# An antibody Fv against a Pseudomonas antitoxin domain

The target was a Pseudomonas protein containing an antitoxin Xre/MbcA/ParS toxin-binding domain, and the sequence used may represent just one domain of it. The site combined helices and loops, with hydrophobic side chains beside a partly charged stretch near the C-terminus.

Target sequence: MSPDQHDRYLEVLDAAKSLFGGDLDAALHWLSCPLKAFGGKAPAAMVTTRLETDTAIELIRRLEHGFVA

Starting antibody Fv: VH: QVQLQESGPGLVKPSETLSLTCTVSGYSIGSDYWWGWIRQPPGKGLEWIGSIIEDLLTSYNPSLKTRVTISVDTSKNQFSLKLSSVTAADTAVYYCARQVSRRSGDFRPDSLYTDIWGQGTMVTVSS VL: QSALTQPPSASGSPGQSVTISCTGTSSDIGRSNSVSWYQQHPGKAPKLMIYEVSKRPSGVPDRFSGSKSGNTASLTVSGLQAEDEADYYCSSYIKNFIIVFGGGTKLTVL

Predicted starting complex, target first:
């Protein structure tokens, strides 16, 4: 994992931890689950590009807080 | 007008799996709402069972989590409940529900509430 | 069992005001701006009356109002009418997308 990919993973992990109220085990489990929204990739794998990572973080924030009207 | 309608067997034997389907009309199931199940034993209060948003996230009542599966079939515009290993304590009216999750500025937690309820279906667990 | 405590009953005469309490903890009501209230008539599904502590959906009369102080949320029904006789449930969103309900309050109009 490149330094940039490692940093993007930490961003996704931080967002997932927030989604689960600080429950790291729940966050890590969810991060490993493939999603249709990511073309079958798990959220933890959404670190190849900045765009891909921003997509994952946006989904996580939507799940945590709902949509802004 | 959005309507939710429960369907499934009204009688389930102990130790078997309770299986219900909610059919949604007037709105397409997507990722903009949670879809959930809430039950009410006769003469008692409401108990949230669990909720789902597409295949993205599922949340279950911790007291039921080991026995509950909720799923969505977007092609049929339906979502379902399976509750395994039922006992007489699972006898209740079961409601399907649409639930709103909204971000209200930067405050946490945001809102999560039930805006649309199905009519309810009685499920009796009996030998 | 309910995580939120409501009085089992409340009563008032037509035209009076009645307040139903919903008491939780600092982990649910105390931290949450997502308190909702549901009205349920016998044999019917619940109906949303109040969301986000104090907001009314379209079609709910303004004599239904909600508030929160500390770990206690309140539903106030003013100008009490016969059709307000029903069961009332509070609900809160807590962490990890968990929803809890109060035990319910039977409101009787005398």
């Amino acid at each position: 994992m490149s330094p940039d990919q490692h940093d993007r993973y930490l961003e996704v992990l931080d967002a997932a931890k927030s989604l689960f109220g600080g429950d790291l085990d729940a966050a890590l489990h969810w991060l490993s689950c493939p999603l249709k929204a990511f073309g079958g990739k798990a959220p933890a794998a959404m670190v190849t590009t900045r765009l891909e990572t921003d997509t994952a973080i946006e989904l996580i924030r939507r799940l945590e807080h709902g949509f802004v009207a | 007008q959005v309507q939710l309608q429960e369907s499934g067997p009204g009688l389930v034997k102990p130790s078997e799996t309770l299986s219900l389907t909610c059919t949604v009309s007037g709105y397409s199931i997507g990722s903009d709402y949670w879809w959930g199940w809430i039950r009410q034993p006769p003469g008692k209060g409401l108990e949230w069972i669990g909720s789902i948003i597409e295949d993205l996230l599922t949340s279950y009542n911790p007291s039921l989590k080991t026995r509950v599966t909720i799923s969505v079939d977007t092609s049929k515009n339906q979502f379902s409940l399976k509750l395994s290993s039922v006992t007489a304590a699972d006898t209740a009216v079961y409601y399907c529900a649409r639930q709103v999750s909204r971000r209200s500025g930067d405050f946490r937690p945001d809102s999560l509430y039930t805006d649309i309820w199905g009519q309810g279906t009685m499920v009796t667990v009996s030998s | 069992q309910s995580a939120l405590t409501q009085p089992p009953s409340a009563s008032g005469s037509p035209g009076q005001s009645v307040t139903i309490s919903c008491t939780g903890t600092s982990s649910d009501i105390g931290r949450s701006n997502s308190v909702s209230w549901y009205q349920q008539h016998p044999g019917k599904a619940p109906k949303l009356m109040i969301y986000e502590v104090s907001k009314r959906p379209s079609g709910v009369p303004d004599r239904f109002s909600g508030s929160k102080s500390g770990n206690t949320a309140s539903l106030t029904v003013s100008g009490l009418q016969a059709e307000d006789e029903a069961d009332y449930y509070c609900s809160s969103y807590i962490k990890n997308f968990i929803i809890v309900f109060g035990g319910g309050t039977k409101l009787t109009v005398l």

Every structure and binding effect described here was predicted by computation, and none was measured. Residues are numbered sequentially along each chain.

In the starting model, heavy-chain Ile53, Leu56 and Leu57 of CDR-H2 covered target Phe20, Trp30, Leu59 and Leu63. CDR-H1 met target Arg62 and Phe67, CDR-H3 reached target Ser18, Glu64 and His65, and light-chain Phe97 rested on target Leu19. Each trial was built on and compared with the best design so far, called the baseline.

## CDR-H3 beside target Gly66

In trial 1, heavy-chain Ser101Tyr was predicted to boost binding and became the baseline. Serine had only grazed target Gly66 and Phe67, whereas tyrosine packed against Gly66. Glycine leaves its backbone exposed, which probably suited a broad ring. Heavy-chain Arg103 also rearranged, exchanging its backbone hydrogen bond with target His65 for bonds to the backbone of Ser18 and Leu19 and packing on Glu64. Heavy-chain Asp55 lost its hydrogen bond and packing with target Lys36.

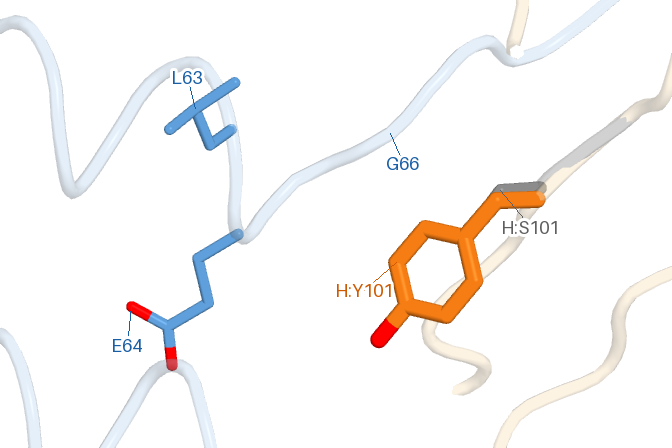
Heavy-chain Ser101Tyr near target Leu63, Glu64 and Gly66, with the old binder laid onto the new pose, the old side chain gray, the new one orange and target residues blue. In every panel, a dashed line is a polar contact in that particular model; the text follows the consensus of the predictions, so the two can differ.

## The heavy-chain loops across the site

Heavy-chain Leu56Asn, in trial 2, ranked far below the baseline. This CDR-H2 leucine had nestled against target Leu59 and Leu63 while its backbone hydrogen-bonded to Trp30. The variant could not be placed reliably, but a polar amide would plausibly be a poor partner for two leucines.

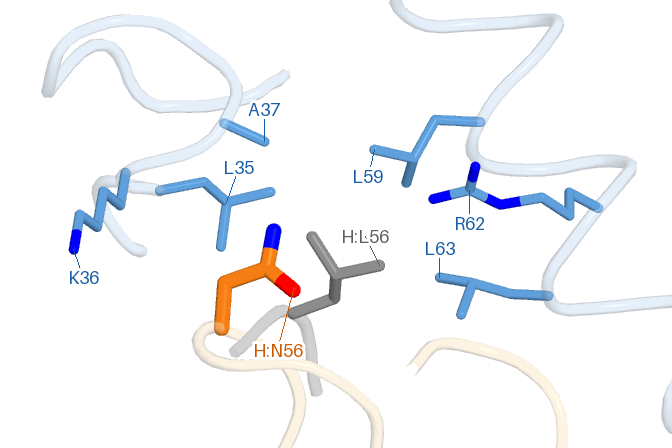
Heavy-chain Leu56Asn laid onto the earlier pose, near target Leu35, Leu59 and Leu63.

Trial 3 combined heavy-chain Asp32Tyr and Arg103Glu and was expected to reduce affinity sharply. Asp32 in CDR-H1 had packed on target Phe67, and Arg103 in CDR-H3 had formed a salt bridge with target Glu64. No dependable pose emerged. Repulsion between glutamates was a possible cause, although the pairing left each mutation's share unknown.

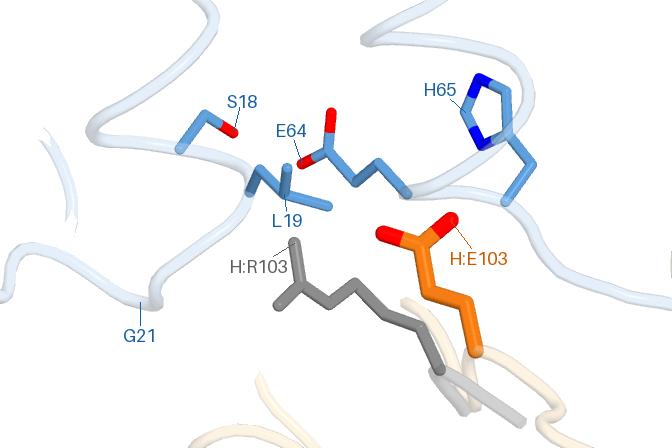
Heavy-chain Arg103Glu with target Ser18, Leu19, Glu64 and His65.

In trial 4, heavy-chain Arg103Tyr scored below the baseline. The ring lay against target Glu64 and His65 but replaced neither the salt bridge nor the hydrogen bonds to the Ser18 and Leu19 backbone. Light-chain Phe97 also lost its packing on target Phe20. Covering this surface apparently did not make up for arginine's polar interactions.

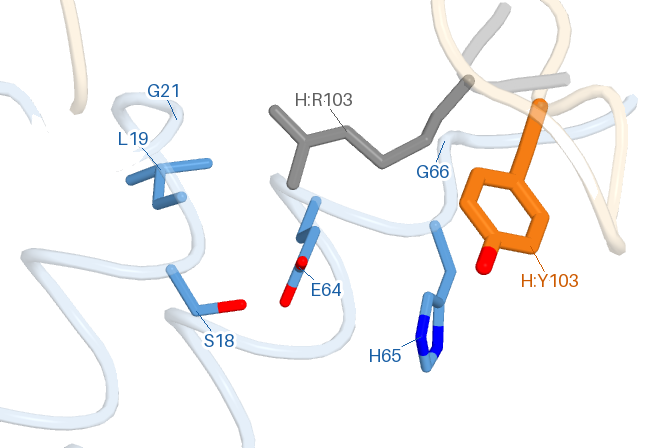
Heavy-chain Arg103Tyr with target Ser18, Leu19, Glu64 and His65.

Trial 5, heavy-chain Tyr33Pro, was predicted to diminish binding. This CDR-H1 tyrosine had made no persistent target contact, and proline merely brushed target Phe67, while heavy-chain Asp55 regained packing on target Lys36. These contacts did not explain the decline, though removing the ring or constraining the backbone may have disturbed the loop.

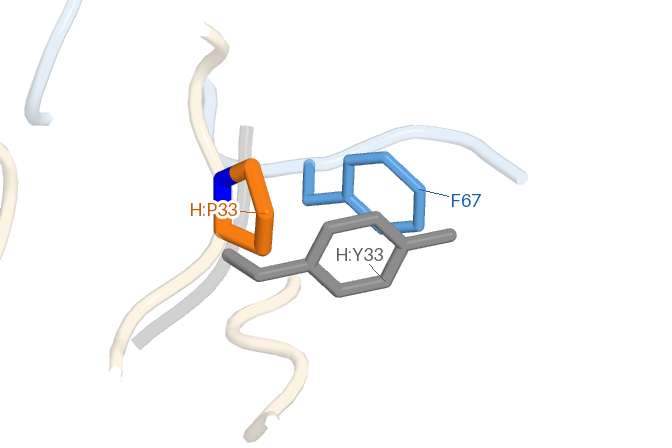
Heavy-chain Tyr33Pro beside target Phe67.

Heavy-chain Asp55Ser ranked lower in trial 6. The CDR-H2 aspartate had touched target Leu35 and Lys36 only lightly, and the variant's placement was uncertain. A negative charge near the lysine may have helped even without close contact, since electrostatic attraction reaches farther than packing.

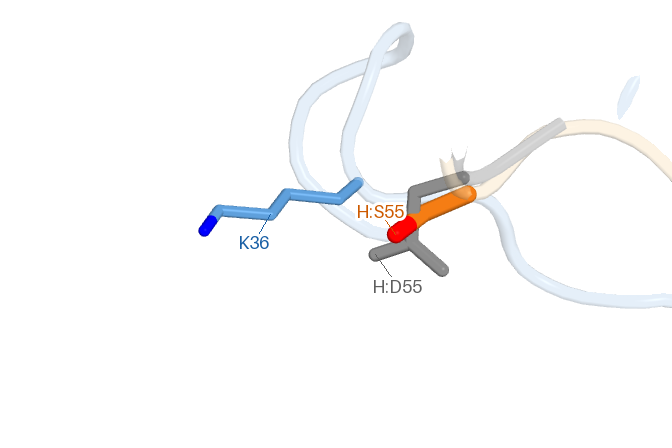
Heavy-chain Asp55Ser beside target Lys36.

Together, heavy-chain Tyr27His and Leu57Phe were predicted to destabilize the complex greatly in trial 7. Tyr27 in CDR-H1 had no lasting contact with the target, whereas Leu57 had fitted against target Phe20 and Trp30. A rigid ring may have crowded those aromatics, but with two mutations and no trustworthy pose, the cause stayed open.

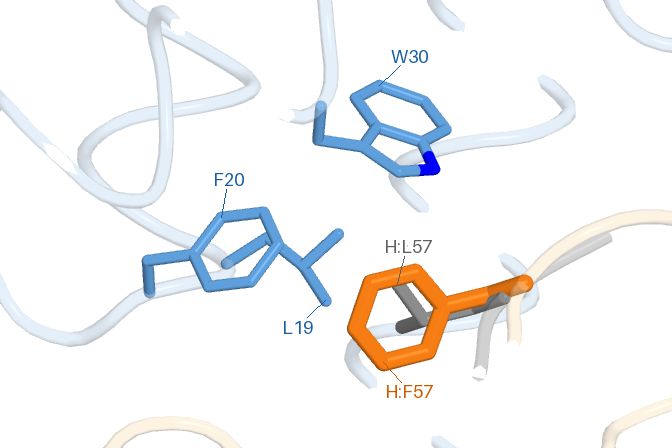
Heavy-chain Leu57Phe with target Leu19, Phe20 and Trp30.

Trial 8 paired heavy-chain Tyr33Glu with Arg103Thr and scored below the baseline. Tyr33 had not steadily engaged the target, while Arg103 had linked target Glu64 to the backbone of Ser18 and Leu19. Short, neutral threonine was unlikely to do the same. The variant gave no reliable pose, however, and the new charge at position 33 may also have mattered.

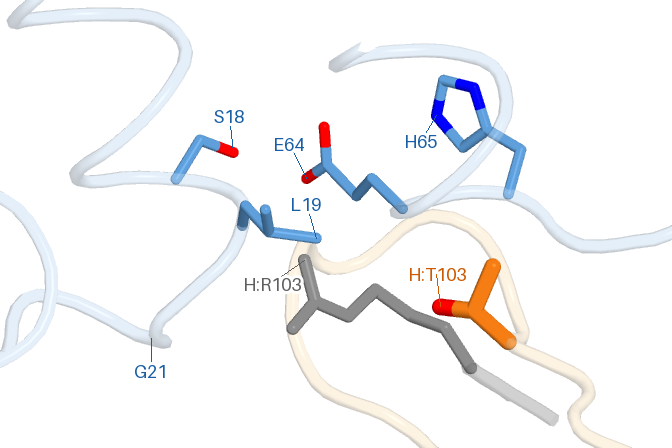
Heavy-chain Arg103Thr with target Ser18, Leu19, Glu64 and His65.

## CDR-H3 along the target's C-terminal stretch

In trial 9, heavy-chain Arg102Ser was expected to enhance affinity greatly and was carried forward. Arginine had skimmed target Phe67, and serine made similarly faint contact with His65, Gly66 and Phe67. The gains appeared among its neighbours: heavy-chain Val100 packed on target Phe67, and heavy-chain Arg103 recovered its backbone-to-backbone hydrogen bond with target His65. Removing a bulky, little-used side chain probably let the loop settle against the target.

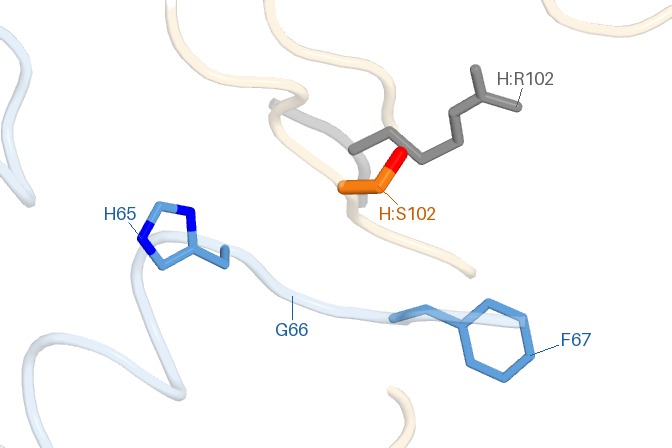
Heavy-chain Arg102Ser with target His65, Gly66 and Phe67.

Heavy-chain Tyr101Gly ranked far lower in trial 10. In the new baseline, tyrosine both covered target Gly66 and shared a backbone hydrogen bond with Phe67. The glycine variant had no well-defined pose. Although glycine can form the same backbone bond, it offers no ring for packing and may have made the loop too flexible.

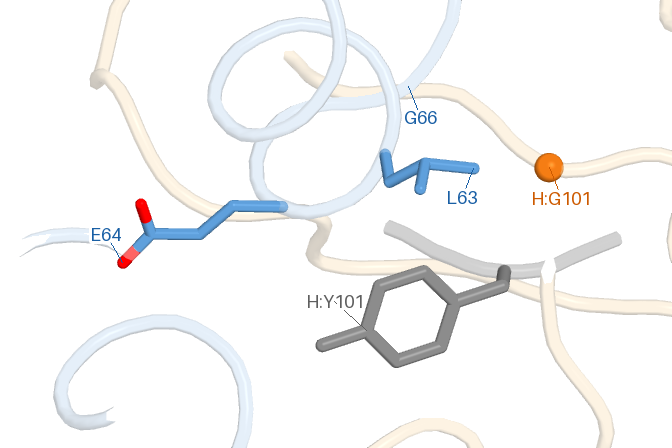
Heavy-chain Tyr101Gly with target Leu63, Glu64 and Gly66.

Trial 11 introduced heavy-chain Arg103Leu, which was predicted to diminish binding severely. Arginine by then combined packing and a salt bridge at target Glu64 with hydrogen bonds to the backbone of Ser18, Leu19 and His65. The variant could not be positioned with confidence. Leucine's side chain has neither charge nor hydrogen-bond donors, the likely reason for the loss.

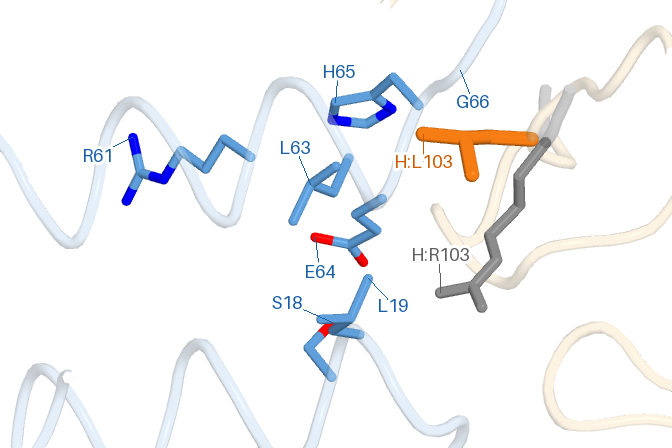
Heavy-chain Arg103Leu laid onto the earlier pose, near target Ser18, Leu19, Glu64 and His65.

Heavy-chain Arg103Tyr, applied to this baseline in trial 12, scored far below it. Packing on target His65 was all that replaced arginine's network. Heavy-chain Tyr101 gained a hydrogen bond to the backbone of target Glu64 but lost the one with Phe67, and heavy-chain Tyr33 and Val100 no longer packed on that phenylalanine. This wider disruption may explain why the penalty exceeded that in trial 4.

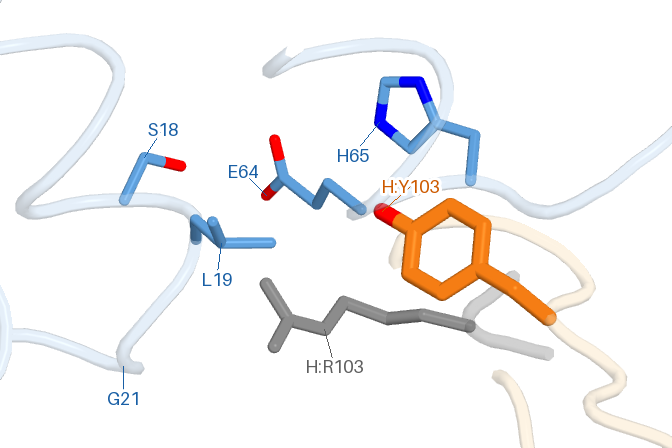
Heavy-chain Arg103Tyr among target Ser18, Leu19, Gly21, Glu64 and His65.

## Around target Phe67, Phe20 and Trp30

In trial 13, heavy-chain Asp32Ile was expected to reduce affinity. Isoleucine packed on target Phe67, which the aspartate only grazed in this baseline, so the contacts did not account for the result. Added hydrophobic contact was no guarantee of a better prediction.

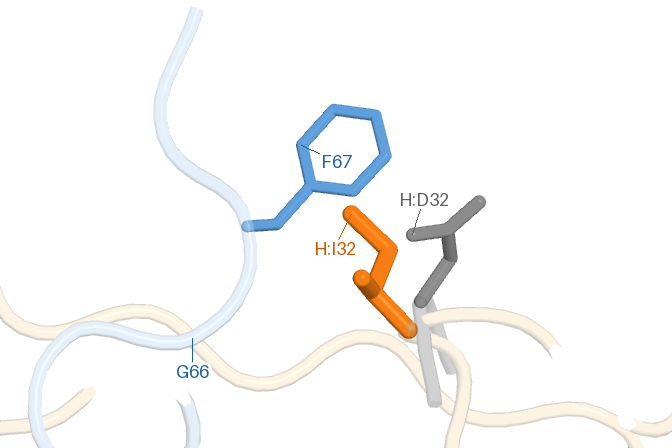
Heavy-chain Asp32Ile beside target Gly66 and Phe67.

Heavy-chain Tyr33Met and Leu57Met, combined in trial 14, were predicted to stabilize the complex, and both entered the baseline. Each methionine kept its predecessor's target partners: Phe67 for position 33, and Phe20 and Trp30 for position 57. Heavy-chain Ser31 also gained a hydrogen bond to target Arg62. Flexible, polarizable methionine often fits well against aromatic rings, which may have helped, but neither mutation could be credited alone.

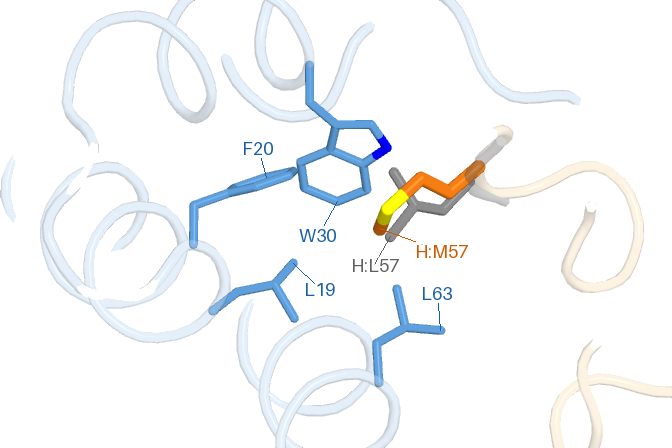
Heavy-chain Leu57Met with target Leu19, Phe20, Trp30 and Leu63.

## Target Leu63, Glu64 and the surrounding surface

Trial 15, heavy-chain Arg103Phe, ranked far lower than the baseline and yielded no convincing pose. A phenyl ring could supply neither arginine's salt bridge to target Glu64 nor its hydrogen bonds to the Ser18 and Leu19 backbone. As with leucine and tyrosine, bulk seemed no substitute for the guanidinium group.

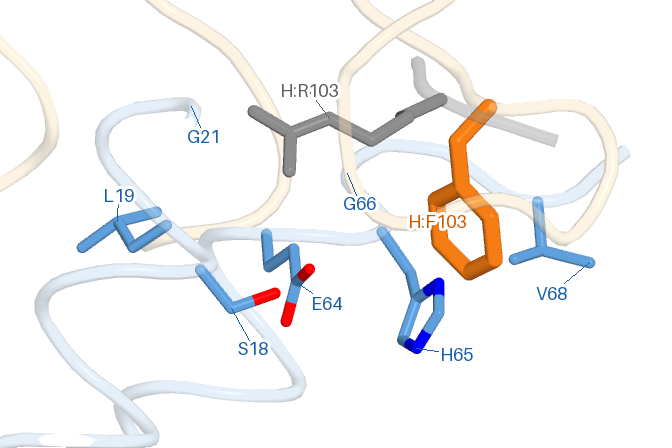
Heavy-chain Arg103Phe laid onto the earlier pose, near target Ser18, Leu19, Glu64 and His65.

Heavy-chain Ile53Phe was predicted to destabilize the complex markedly in trial 16. Both side chains packed on target Leu63, but the surroundings changed. Target Arg62 lost its hydrogen bond with heavy-chain Ser31 and formed salt bridges with heavy-chain Asp32 and Glu54, while heavy-chain Asp55 packed on target Ala37. These exchanges did not clearly explain so large a drop, though the bigger ring may have strained the fit of CDR-H2.

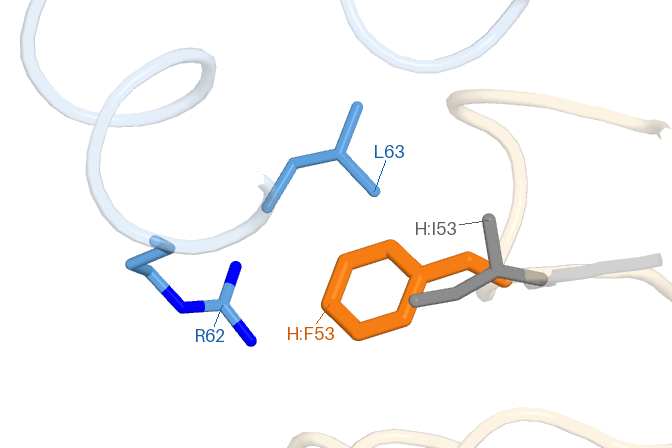
Heavy-chain Ile53Phe beside target Arg62 and Leu63.

In trial 17, heavy-chain Tyr101Ser restored the starting residue and was expected to reduce affinity steeply. Serine scarcely reached target Gly66, and the backbone bond with Phe67 disappeared. The pose shifted, heavy-chain Met33 and Val100 came away from target Phe67, and heavy-chain Arg103 lost its bond to target Ser18. Together with the glycine variant, this suggested that the tyrosine ring helped hold neighbouring contacts in register.

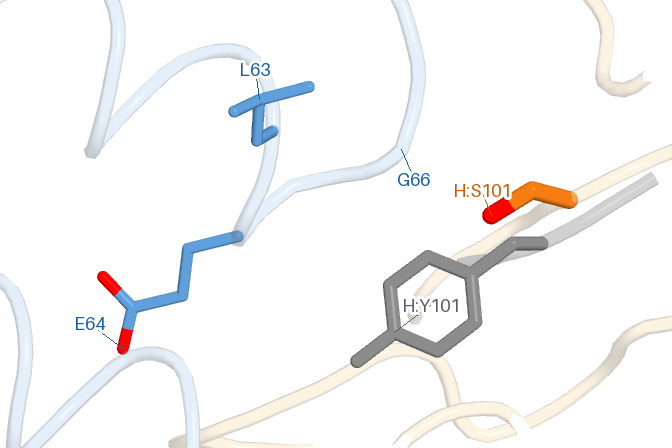
Heavy-chain Tyr101Ser with target Leu63, Glu64 and Gly66.

Trial 18 joined heavy-chain Met33Val with Met57Trp and scored far below the baseline. Met33 had rested on target Phe67 and Met57 on target Phe20 and Trp30, but the variant could not be modelled reliably. Valine may have been too short, or tryptophan too large. The latter would agree with trial 7, although neither trial isolated position 57.

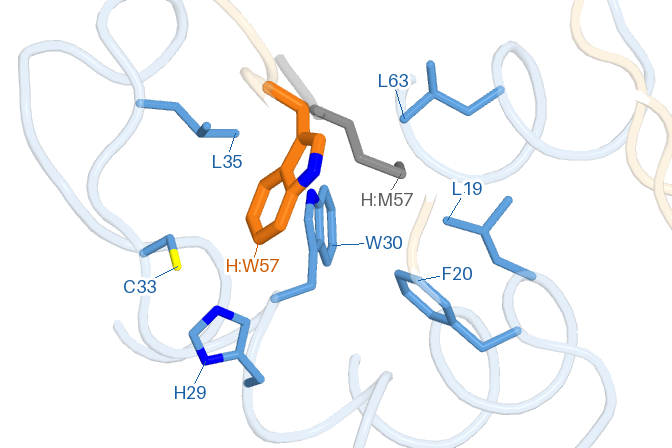
Heavy-chain Met57Trp with target Leu19, Phe20, Trp30 and Leu63.

## The whole interface

The best design came from trial 14 and ranked far above the start, with a confidently predicted interface. It carried heavy-chain Tyr33Met, Leu57Met, Ser101Tyr and Arg102Ser, and its light chain was unchanged.

Final sequence: VH: QVQLQESGPGLVKPSETLSLTCTVSGYSIGSDMWWGWIRQPPGKGLEWIGSIIEDLMTSYNPSLKTRVTISVDTSKNQFSLKLSSVTAADTAVYYCARQVYSRSGDFRPDSLYTDIWGQGTMVTVSS VL: QSALTQPPSASGSPGQSVTISCTGTSSDIGRSNSVSWYQQHPGKAPKLMIYEVSKRPSGVPDRFSGSKSGNTASLTVSGLQAEDEADYYCSSYIKNFIIVFGGGTKLTVL

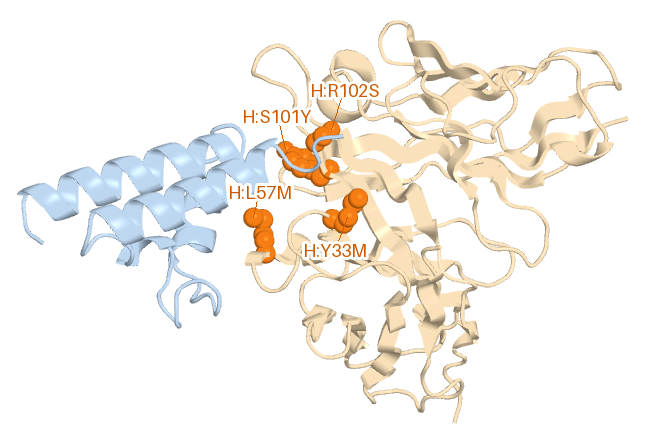
The whole final complex, with the target pale blue, the binder pale orange and side chains that differ from the start as orange spheres.

In CDR-H3, the predictions favored tyrosine at heavy-chain 101 over target Gly66, a small serine at 102, and arginine at 103 joining target Glu64 to the backbone of Ser18 and Leu19. Backbone hydrogen bonds to target His65 and Phe67 completed that fit.

On the hydrophobic surface, they favored nonpolar side chains without rings: heavy-chain Ile53 on target Leu63, heavy-chain Leu56 on target Leu59 and, as a pair, heavy-chain Met33 and Met57 against the target's aromatics. Heavy-chain Asp32 and Asp55 were preferred to the replacements tried. Other contacts went untested, including heavy-chain Ser31 with target Arg62, heavy-chain Val100 with target Phe67, and light-chain Asn96 and Phe97 with target Leu19, Phe20 and Asp23.

The predictions argued against replacing heavy-chain Arg103, shrinking Tyr101, or placing a polar amide at 56, proline at 33 or an aromatic ring at 53. With less certainty, they also disfavored a ring at 57.